Biochemist: The target is the phosphocarrier protein HPr: MHTQKLTVVNPTGLHARPAAEFCKIAGTYQSKISLKRLGENEKEGNGKSVIAVMAMGLPKGCEIEISAEGEDEYAAVEALAELVRGGFGEI

The starting design is a 70-residue minibinder: SSSKKKRIRIIDGEEGEEVEFMIKFLEAAMPDDDEEEIVEMTLERARDIMEFVLENREAFKKGDPDAILQ

How does it sit?

Structural biologist: The structures and binding outcomes here are all computed, not measured. The binder's second helix and second strand cover the target's Ile51, Ala52, Met54 and Ala55. Its third helix lies against the target's Arg17, Ala20 and Lys24. We'll call the best design so far the template.

Biochemist: Take glutamate 35 to aspartate, glutamate 51 to arginine and proline 65 to phenylalanine. Only the proline has a steady partner, the target's Ala20. How does binding compare with the start?

Structural biologist: It's predicted to bind better, so this becomes the template. Phe65 reaches the target's Val50, while the other two make no lasting contact. The new hydrophobic packing may help, though it isn't tested alone.

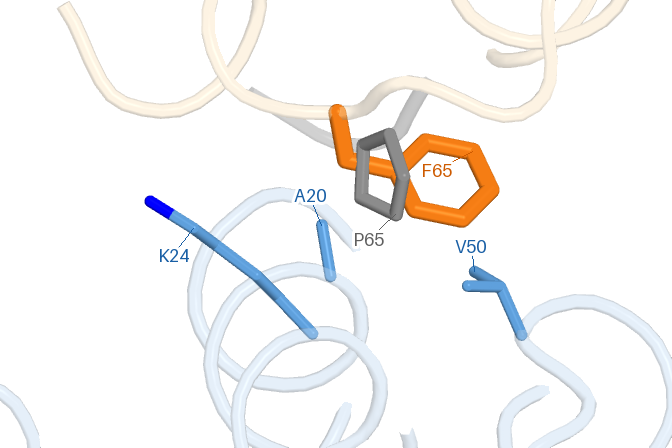
Proline 65 to phenylalanine, with the old side chain gray, the new one orange, and target Ala20, Lys24 and Val50 blue. Only one of the repeated predictions is pictured each time, with dashes for its possible hydrogen bonds; only those that persist from model to model count as bonds in the text.

Biochemist: Is binding lost with glutamate 18 to aspartate, phenylalanine 25 to leucine and isoleucine 49 to alanine? Only the isoleucine touches the target, at Ile51, Met54 and Ala55.

Structural biologist: No, predicted binding is about the same, and the template stays. Ala49 just grazes the target's Met54, so bulk there seems dispensable.

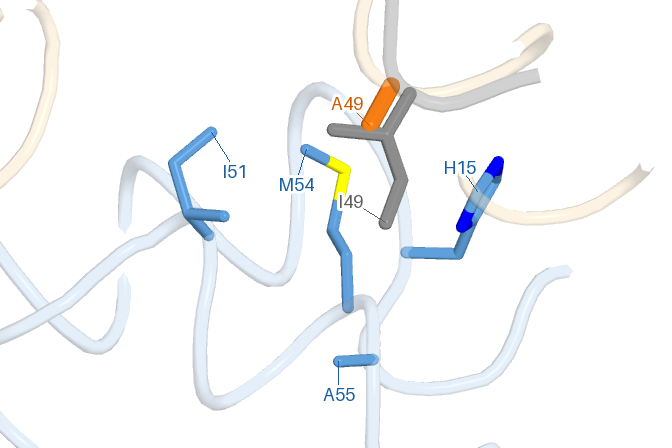
Isoleucine 49 to alanine, near target Ile51, Met54 and Ala55.

Biochemist: What's the verdict on methionine 30 to lysine and leucine 69 to lysine? The methionine meets the target's Ile51, the leucine its Ala20, Glu21 and Lys24.

Structural biologist: Unfavourable, with weaker predicted binding. Lys30 still meets Ile51, but Lys69 gives up the leucine's packing and only brushes the target's Arg17. A positive charge probably sits poorly near Arg17 and Lys24.

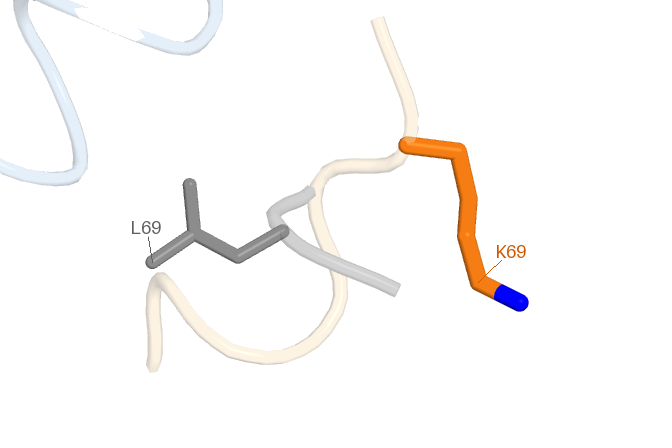
Leucine 69 to lysine, with the old binder laid onto the new pose.

Biochemist: How does valine 53 to tyrosine with isoleucine 68 to leucine compare? The valine touches the target's Ile51. The isoleucine touches its Ala20 and Arg17, with a backbone hydrogen bond to the arginine.

Structural biologist: It's expected to bind far worse than the template. Tyr53 keeps the Ile51 contact, but Leu68 holds only Ala20. Losing Arg17 or accommodating a bulky ring could be responsible.

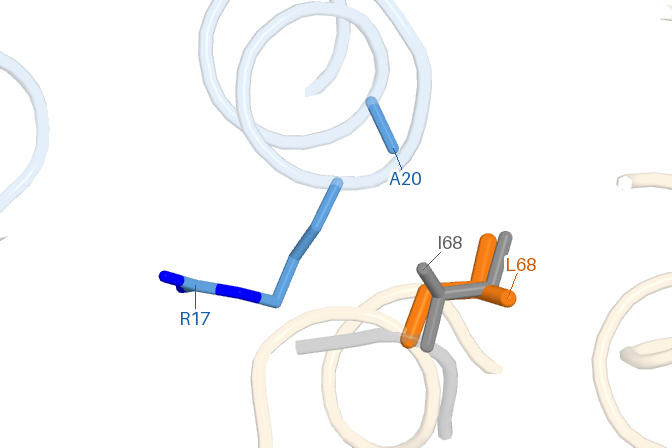
Isoleucine 68 to leucine, beside target Arg17 and Ala20.

Biochemist: Now isoleucine 68 to leucine comes with phenylalanine 60 to isoleucine and aspartate 66 to glutamine. Phe60 rests on the target's Val50 and Ile51, and Asp66 forms a salt bridge with its Lys24. Is binding lost?

Structural biologist: Yes, modelled binding declines. Ile60 has no steady partner, Gln66 hardly reaches Lys24, and Leu68 again loses Arg17. That repetition suggests isoleucine's shape helps seat the third helix.

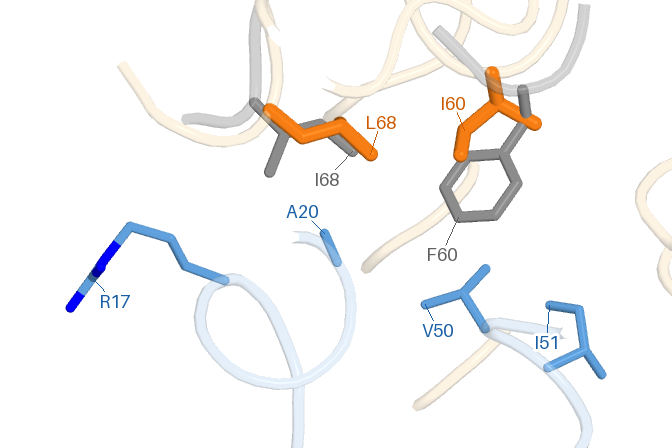
Isoleucine 68 to leucine and phenylalanine 60 to isoleucine, with target Arg17, Ala20, Val50 and Ile51.

Biochemist: What about methionine 41 to aspartate and aspartate 66 to glycine? Met41 covers the target's Ala55, and Asp66 has that salt bridge.

Structural biologist: Very unfavourable, with much weaker predicted binding and no reliable placement of the binder. Charge against a nonpolar patch could be costly, and glycine may loosen the third helix.

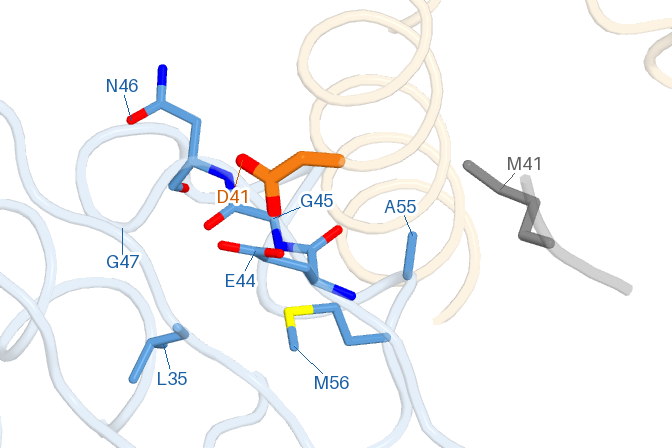
Methionine 41 to aspartate, laid onto the earlier pose near target Ala55 and Met56.

Biochemist: Consider methionine 41 to alanine, isoleucine 49 to arginine and phenylalanine 65 to isoleucine. Together the originals cover the target's Val50, Ile51, Met54 and Ala55. How does this compare?

Structural biologist: It's predicted to bind far worse, with no dependable pose. I suspect arginine's charge suits that hydrophobic surface badly, but the two smaller replacements may contribute.

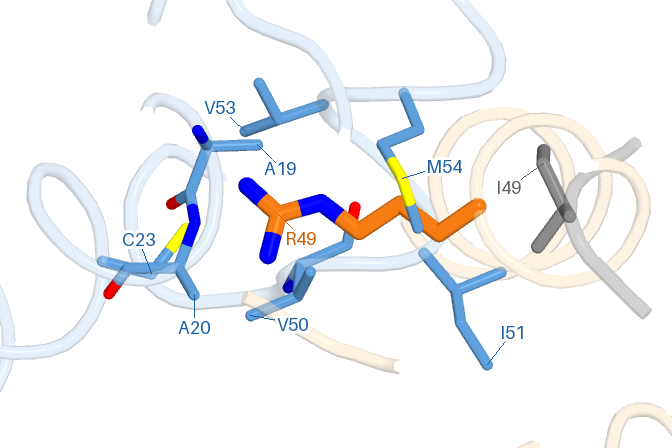
Isoleucine 49 to arginine, laid onto the earlier pose near target Val50, Ile51 and Met54.

Biochemist: Is binding lost with methionine 41 to tyrosine, arginine 45 to glutamine and glutamine 70 to arginine? Met41 and Arg45 touch the target's Ala55, Arg45 hydrogen-bonds to its Met54 backbone, and Gln70 skims its Arg17.

Structural biologist: Yes, computed binding falls sharply. The pose is too uncertain for contacts to explain it, though disturbed packing around Ala55 is plausible.

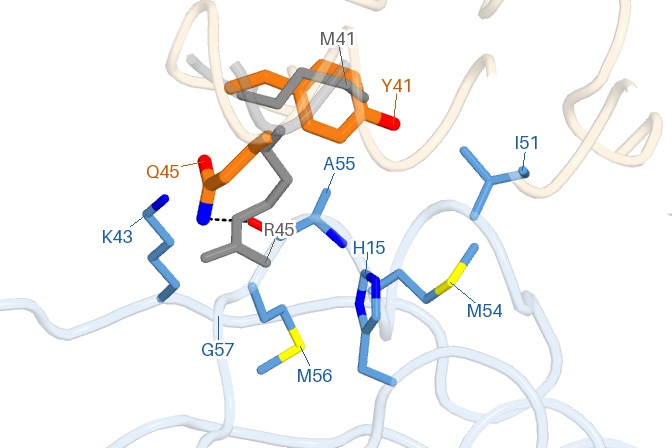
Arginine 45 to glutamine and methionine 41 to tyrosine, around target Met54 and Ala55.

Biochemist: What's the verdict on methionine 30 to glutamate and phenylalanine 65 to leucine? The old residues lean on the target's Ile51 and Val50, respectively.

Structural biologist: Favourable: predicted binding improves, making this the template. Glu30 keeps Ile51 and hydrogen-bonds to the target's Ser49 and Val50 backbone. Leu65 nestles against the target's Cys23, Lys24 and Val50. A carboxylate suits the exposed backbone amides at a helix's start, and leucine may fit more snugly, so either could help.

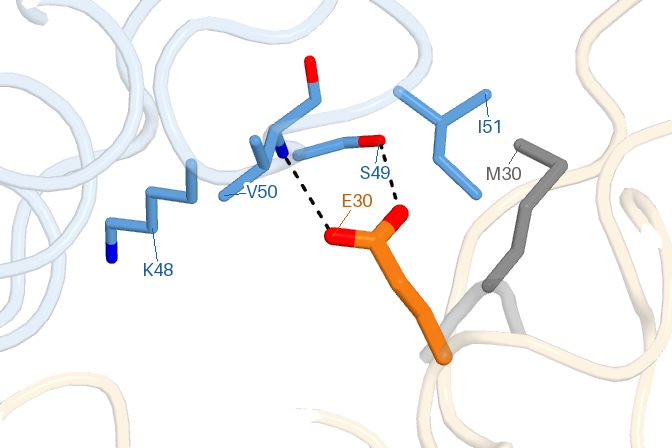
Methionine 30 to glutamate, beside target Ser49, Val50 and Ile51.

Biochemist: How does valine 39 to isoleucine with arginine 45 to tyrosine compare? Val39 touches the target's Ala52, and Arg45 its Met54 backbone and Ala55.

Structural biologist: It's modelled to bind far worse. Yet those contacts persist, and the binder's Tyr45 and Asp48 gain hydrogen bonds to the target's His15. The contacts don't explain this loss.

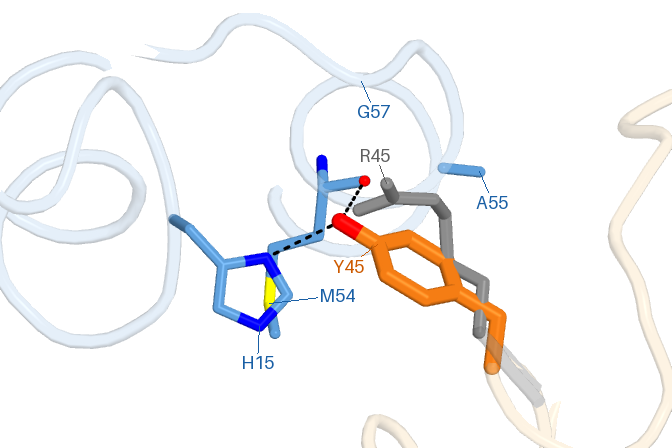
Arginine 45 to tyrosine, with target His15, Met54 and Ala55.

Biochemist: Is binding lost with glutamate 30 to glycine and glutamate 37 to valine? Glu30 has its hydrogen bonds around the target's Ser49, and Glu37 bonds to the target's Asn46 backbone.

Structural biologist: Yes, predicted binding drops steeply. Neither replacement holds a contact, and the binder's Val39 leaves Ala52. Those polar links probably steady the neighbouring packing.

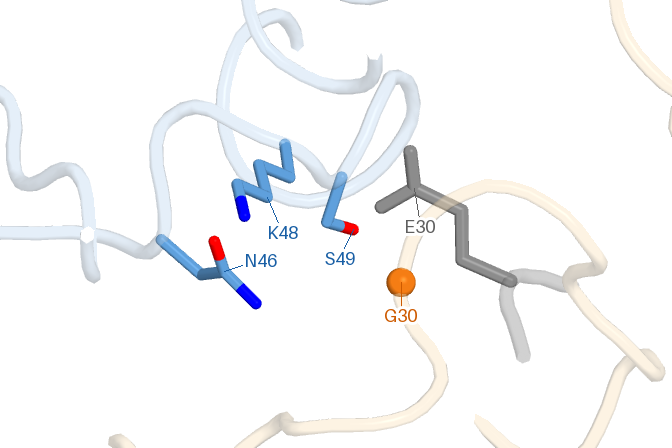
Glutamate 30 to glycine near target Asn46 and Ser49, with the old binder laid onto the new pose.

Biochemist: And isoleucine 8 to leucine, arginine 45 to aspartate and leucine 65 to phenylalanine? On the target, the isoleucine grazes Ile51, the arginine holds Met54 and Ala55, and the leucine meets Cys23, Lys24 and Val50.

Structural biologist: Unfavourable, with weaker binding expected. Leu8 has no steady contact, Asp45 loses the Met54 hydrogen bond, and Phe65 trades Cys23 and Lys24 for Ala20. Aspartate's short reach or the ring's fit may be responsible.

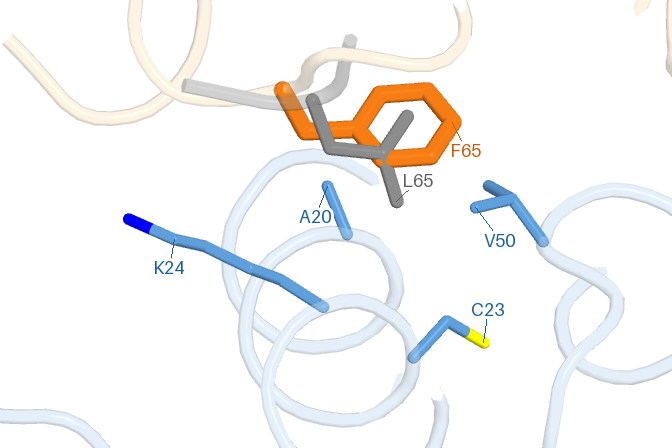
Leucine 65 to phenylalanine, among target Ala20, Cys23, Lys24 and Val50.

Biochemist: How does glutamate 40 to arginine with phenylalanine 52 to serine compare? Glu40 skims the target's Ala55, while Phe52 lies against its Ala16 and Met54.

Structural biologist: It's predicted to bind far worse, and no convincing arrangement emerges. A small polar serine probably can't replace the ring's packing, though the charge reversal may also matter.

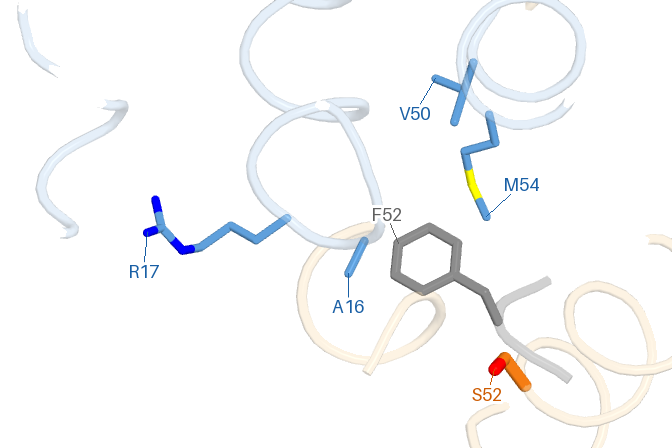
Phenylalanine 52 to serine, near target Ala16 and Met54.

Biochemist: Is binding lost with glutamate 30 to alanine, proline 31 to glutamate and leucine 65 to phenylalanine? Pro31 has no steady partner, while Glu30 and Leu65 both engage the target around Val50.

Structural biologist: Yes, computed binding declines. Ala30 keeps only the target's Ile51, Phe65 only its Val50, and Glu31 adds no contact. The missing hydrogen bonds and reduced packing are both plausible causes.

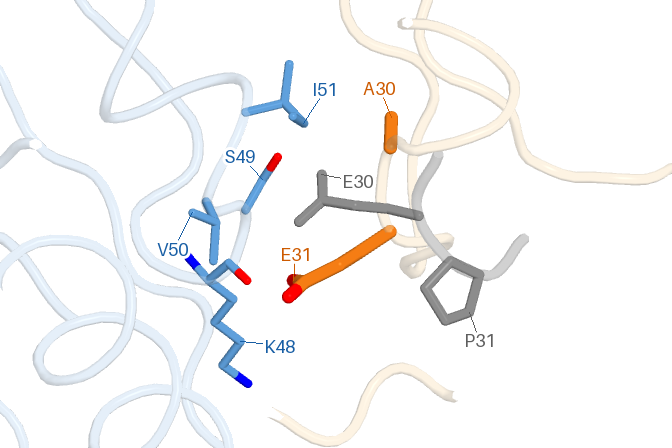
Glutamate 30 to alanine and proline 31 to glutamate, near target Ser49, Val50 and Ile51.

Biochemist: What's the verdict on phenylalanine 21 to aspartate, isoleucine 49 to valine and aspartate 66 to alanine? Phe21 has no steady contact, Ile49 covers the target's Ile51, Met54 and Ala55, and Asp66 pairs with its Lys24.

Structural biologist: Favourable: modelled binding improves, and this becomes the template. Val49 retains Ile51 and Met54, Ala66 touches Lys24 without a salt bridge, and Asp21 finds no partner. The bridge seems dispensable, but these contacts don't account for the gain.

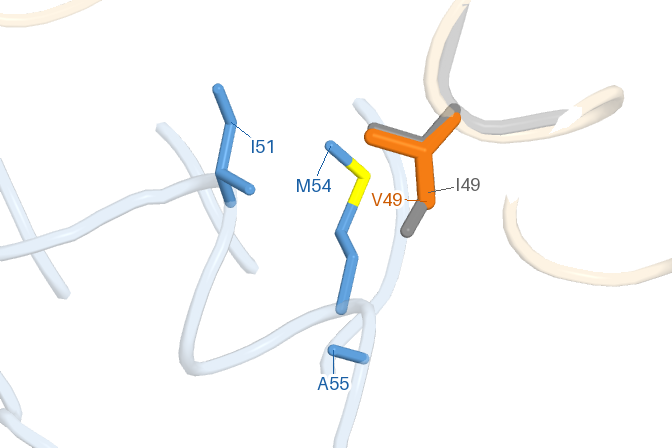
Isoleucine 49 to valine, with target Ile51, Met54 and Ala55.

Biochemist: Take glutamate 37 to asparagine, valine 39 to alanine and arginine 45 to lysine. Glu37 now just brushes the target's Asn46, Ser49 and Ala52, while Val39 sits on its Ala52 and Arg45 on its Ala55. How does this compare?

Structural biologist: It's expected to bind worse. All three replacements make only glancing contacts, and the binder's Lys6 and Asp35 lose their links to the target's Ser49 and Lys32. The smaller side chains may leave this edge loose.

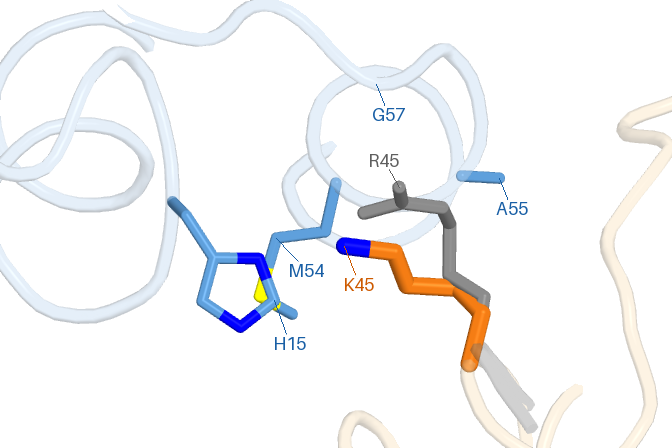
Arginine 45 to lysine, near target His15, Met54 and Ala55.

Biochemist: Is binding lost with aspartate 33 to phenylalanine, glutamate 40 to lysine and aspartate 48 to asparagine? Asp33 hydrogen-bonds to the target's Asn46, Glu40 grazes its Lys43 and Ala55, and Asp48 its His15.

Structural biologist: Yes, predicted binding falls a long way, leaving no trustworthy pose. Removing three acids may spoil the charge match with nearby target lysines, and phenylalanine's side chain can't hydrogen-bond as aspartate's does.

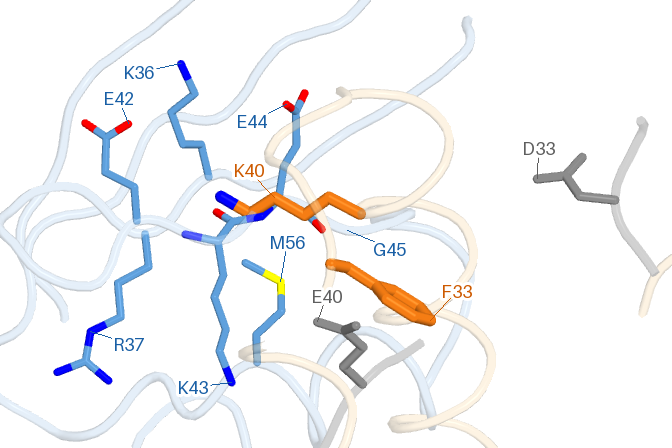
Aspartate 33 to phenylalanine and glutamate 40 to lysine, laid onto the earlier pose near target Lys36, Arg37 and Lys43.

Biochemist: What about glutamate 30 to methionine, valine 53 to isoleucine and alanine 66 to aspartate? Glu30 bonds to the target's Ser49 and the backbone of Val50 and Ile51. Val53 touches its Ile51, and Ala66 its Lys24.

Structural biologist: Very unfavourable, with far weaker computed binding. Met30 and Ile53 touch Ile51, and Asp66 restores the salt bridge, but the glutamate's hydrogen bonds vanish, as do polar links from the binder's Lys6, Asp33 and Asp35. Glu30 may organise that network, though it never changes alone.

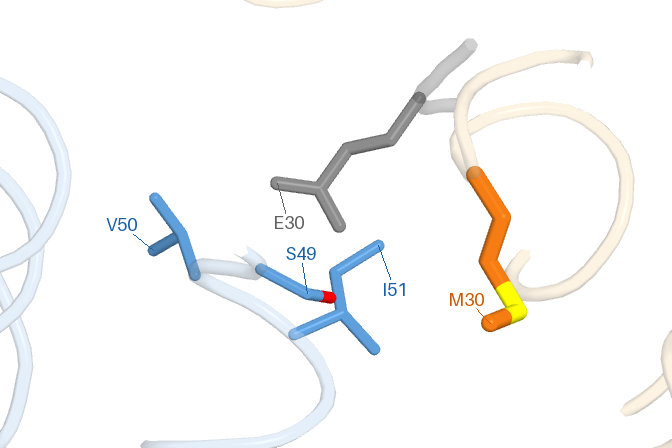
Glutamate 30 to methionine, beside target Ser49, Val50 and Ile51.

Biochemist: Which design is best overall?

Structural biologist: The current template, predicted to bind far better than the start, with a confidently modelled interface. It carries Asp21, Glu30, Asp35, Val49, Arg51, Leu65 and Ala66: SSSKKKRIRIIDGEEGEEVEDMIKFLEAAEPDDDDEEIVEMTLERARDVMRFVLENREAFKKGDLAAILQ

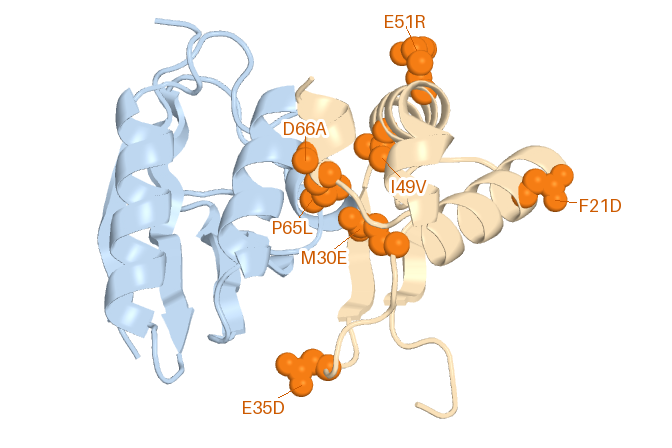
The whole complex, with the target pale blue, the binder pale orange and side chains that differ from the start as orange spheres.

Biochemist: So what does this target want from a binder?

Structural biologist: The predictions favour a hydrophobic centre with a polar rim. The binder's Val39, Met41, Val49, Phe52, Val53 and Phe60 cover the target's surface from Val50 to Ala55, with the binder's Arg45 alongside. On the third helix, they favour aliphatic Leu65, Ile68 and Leu69 against the target's Arg17 to Lys24 stretch, and position 66 needs no acid. At the rim, they favour Glu30 bonding around the target's Ser49, supported by the binder's Lys6, Asp33 and Asp35.

Since the mutations come in groups, individual preferences remain inferences. Still, the predictions argue against charge at binder positions 41, 49 or 69, a positive residue at 40, leucine at 68, and replacing Glu30, Arg45 or Phe52.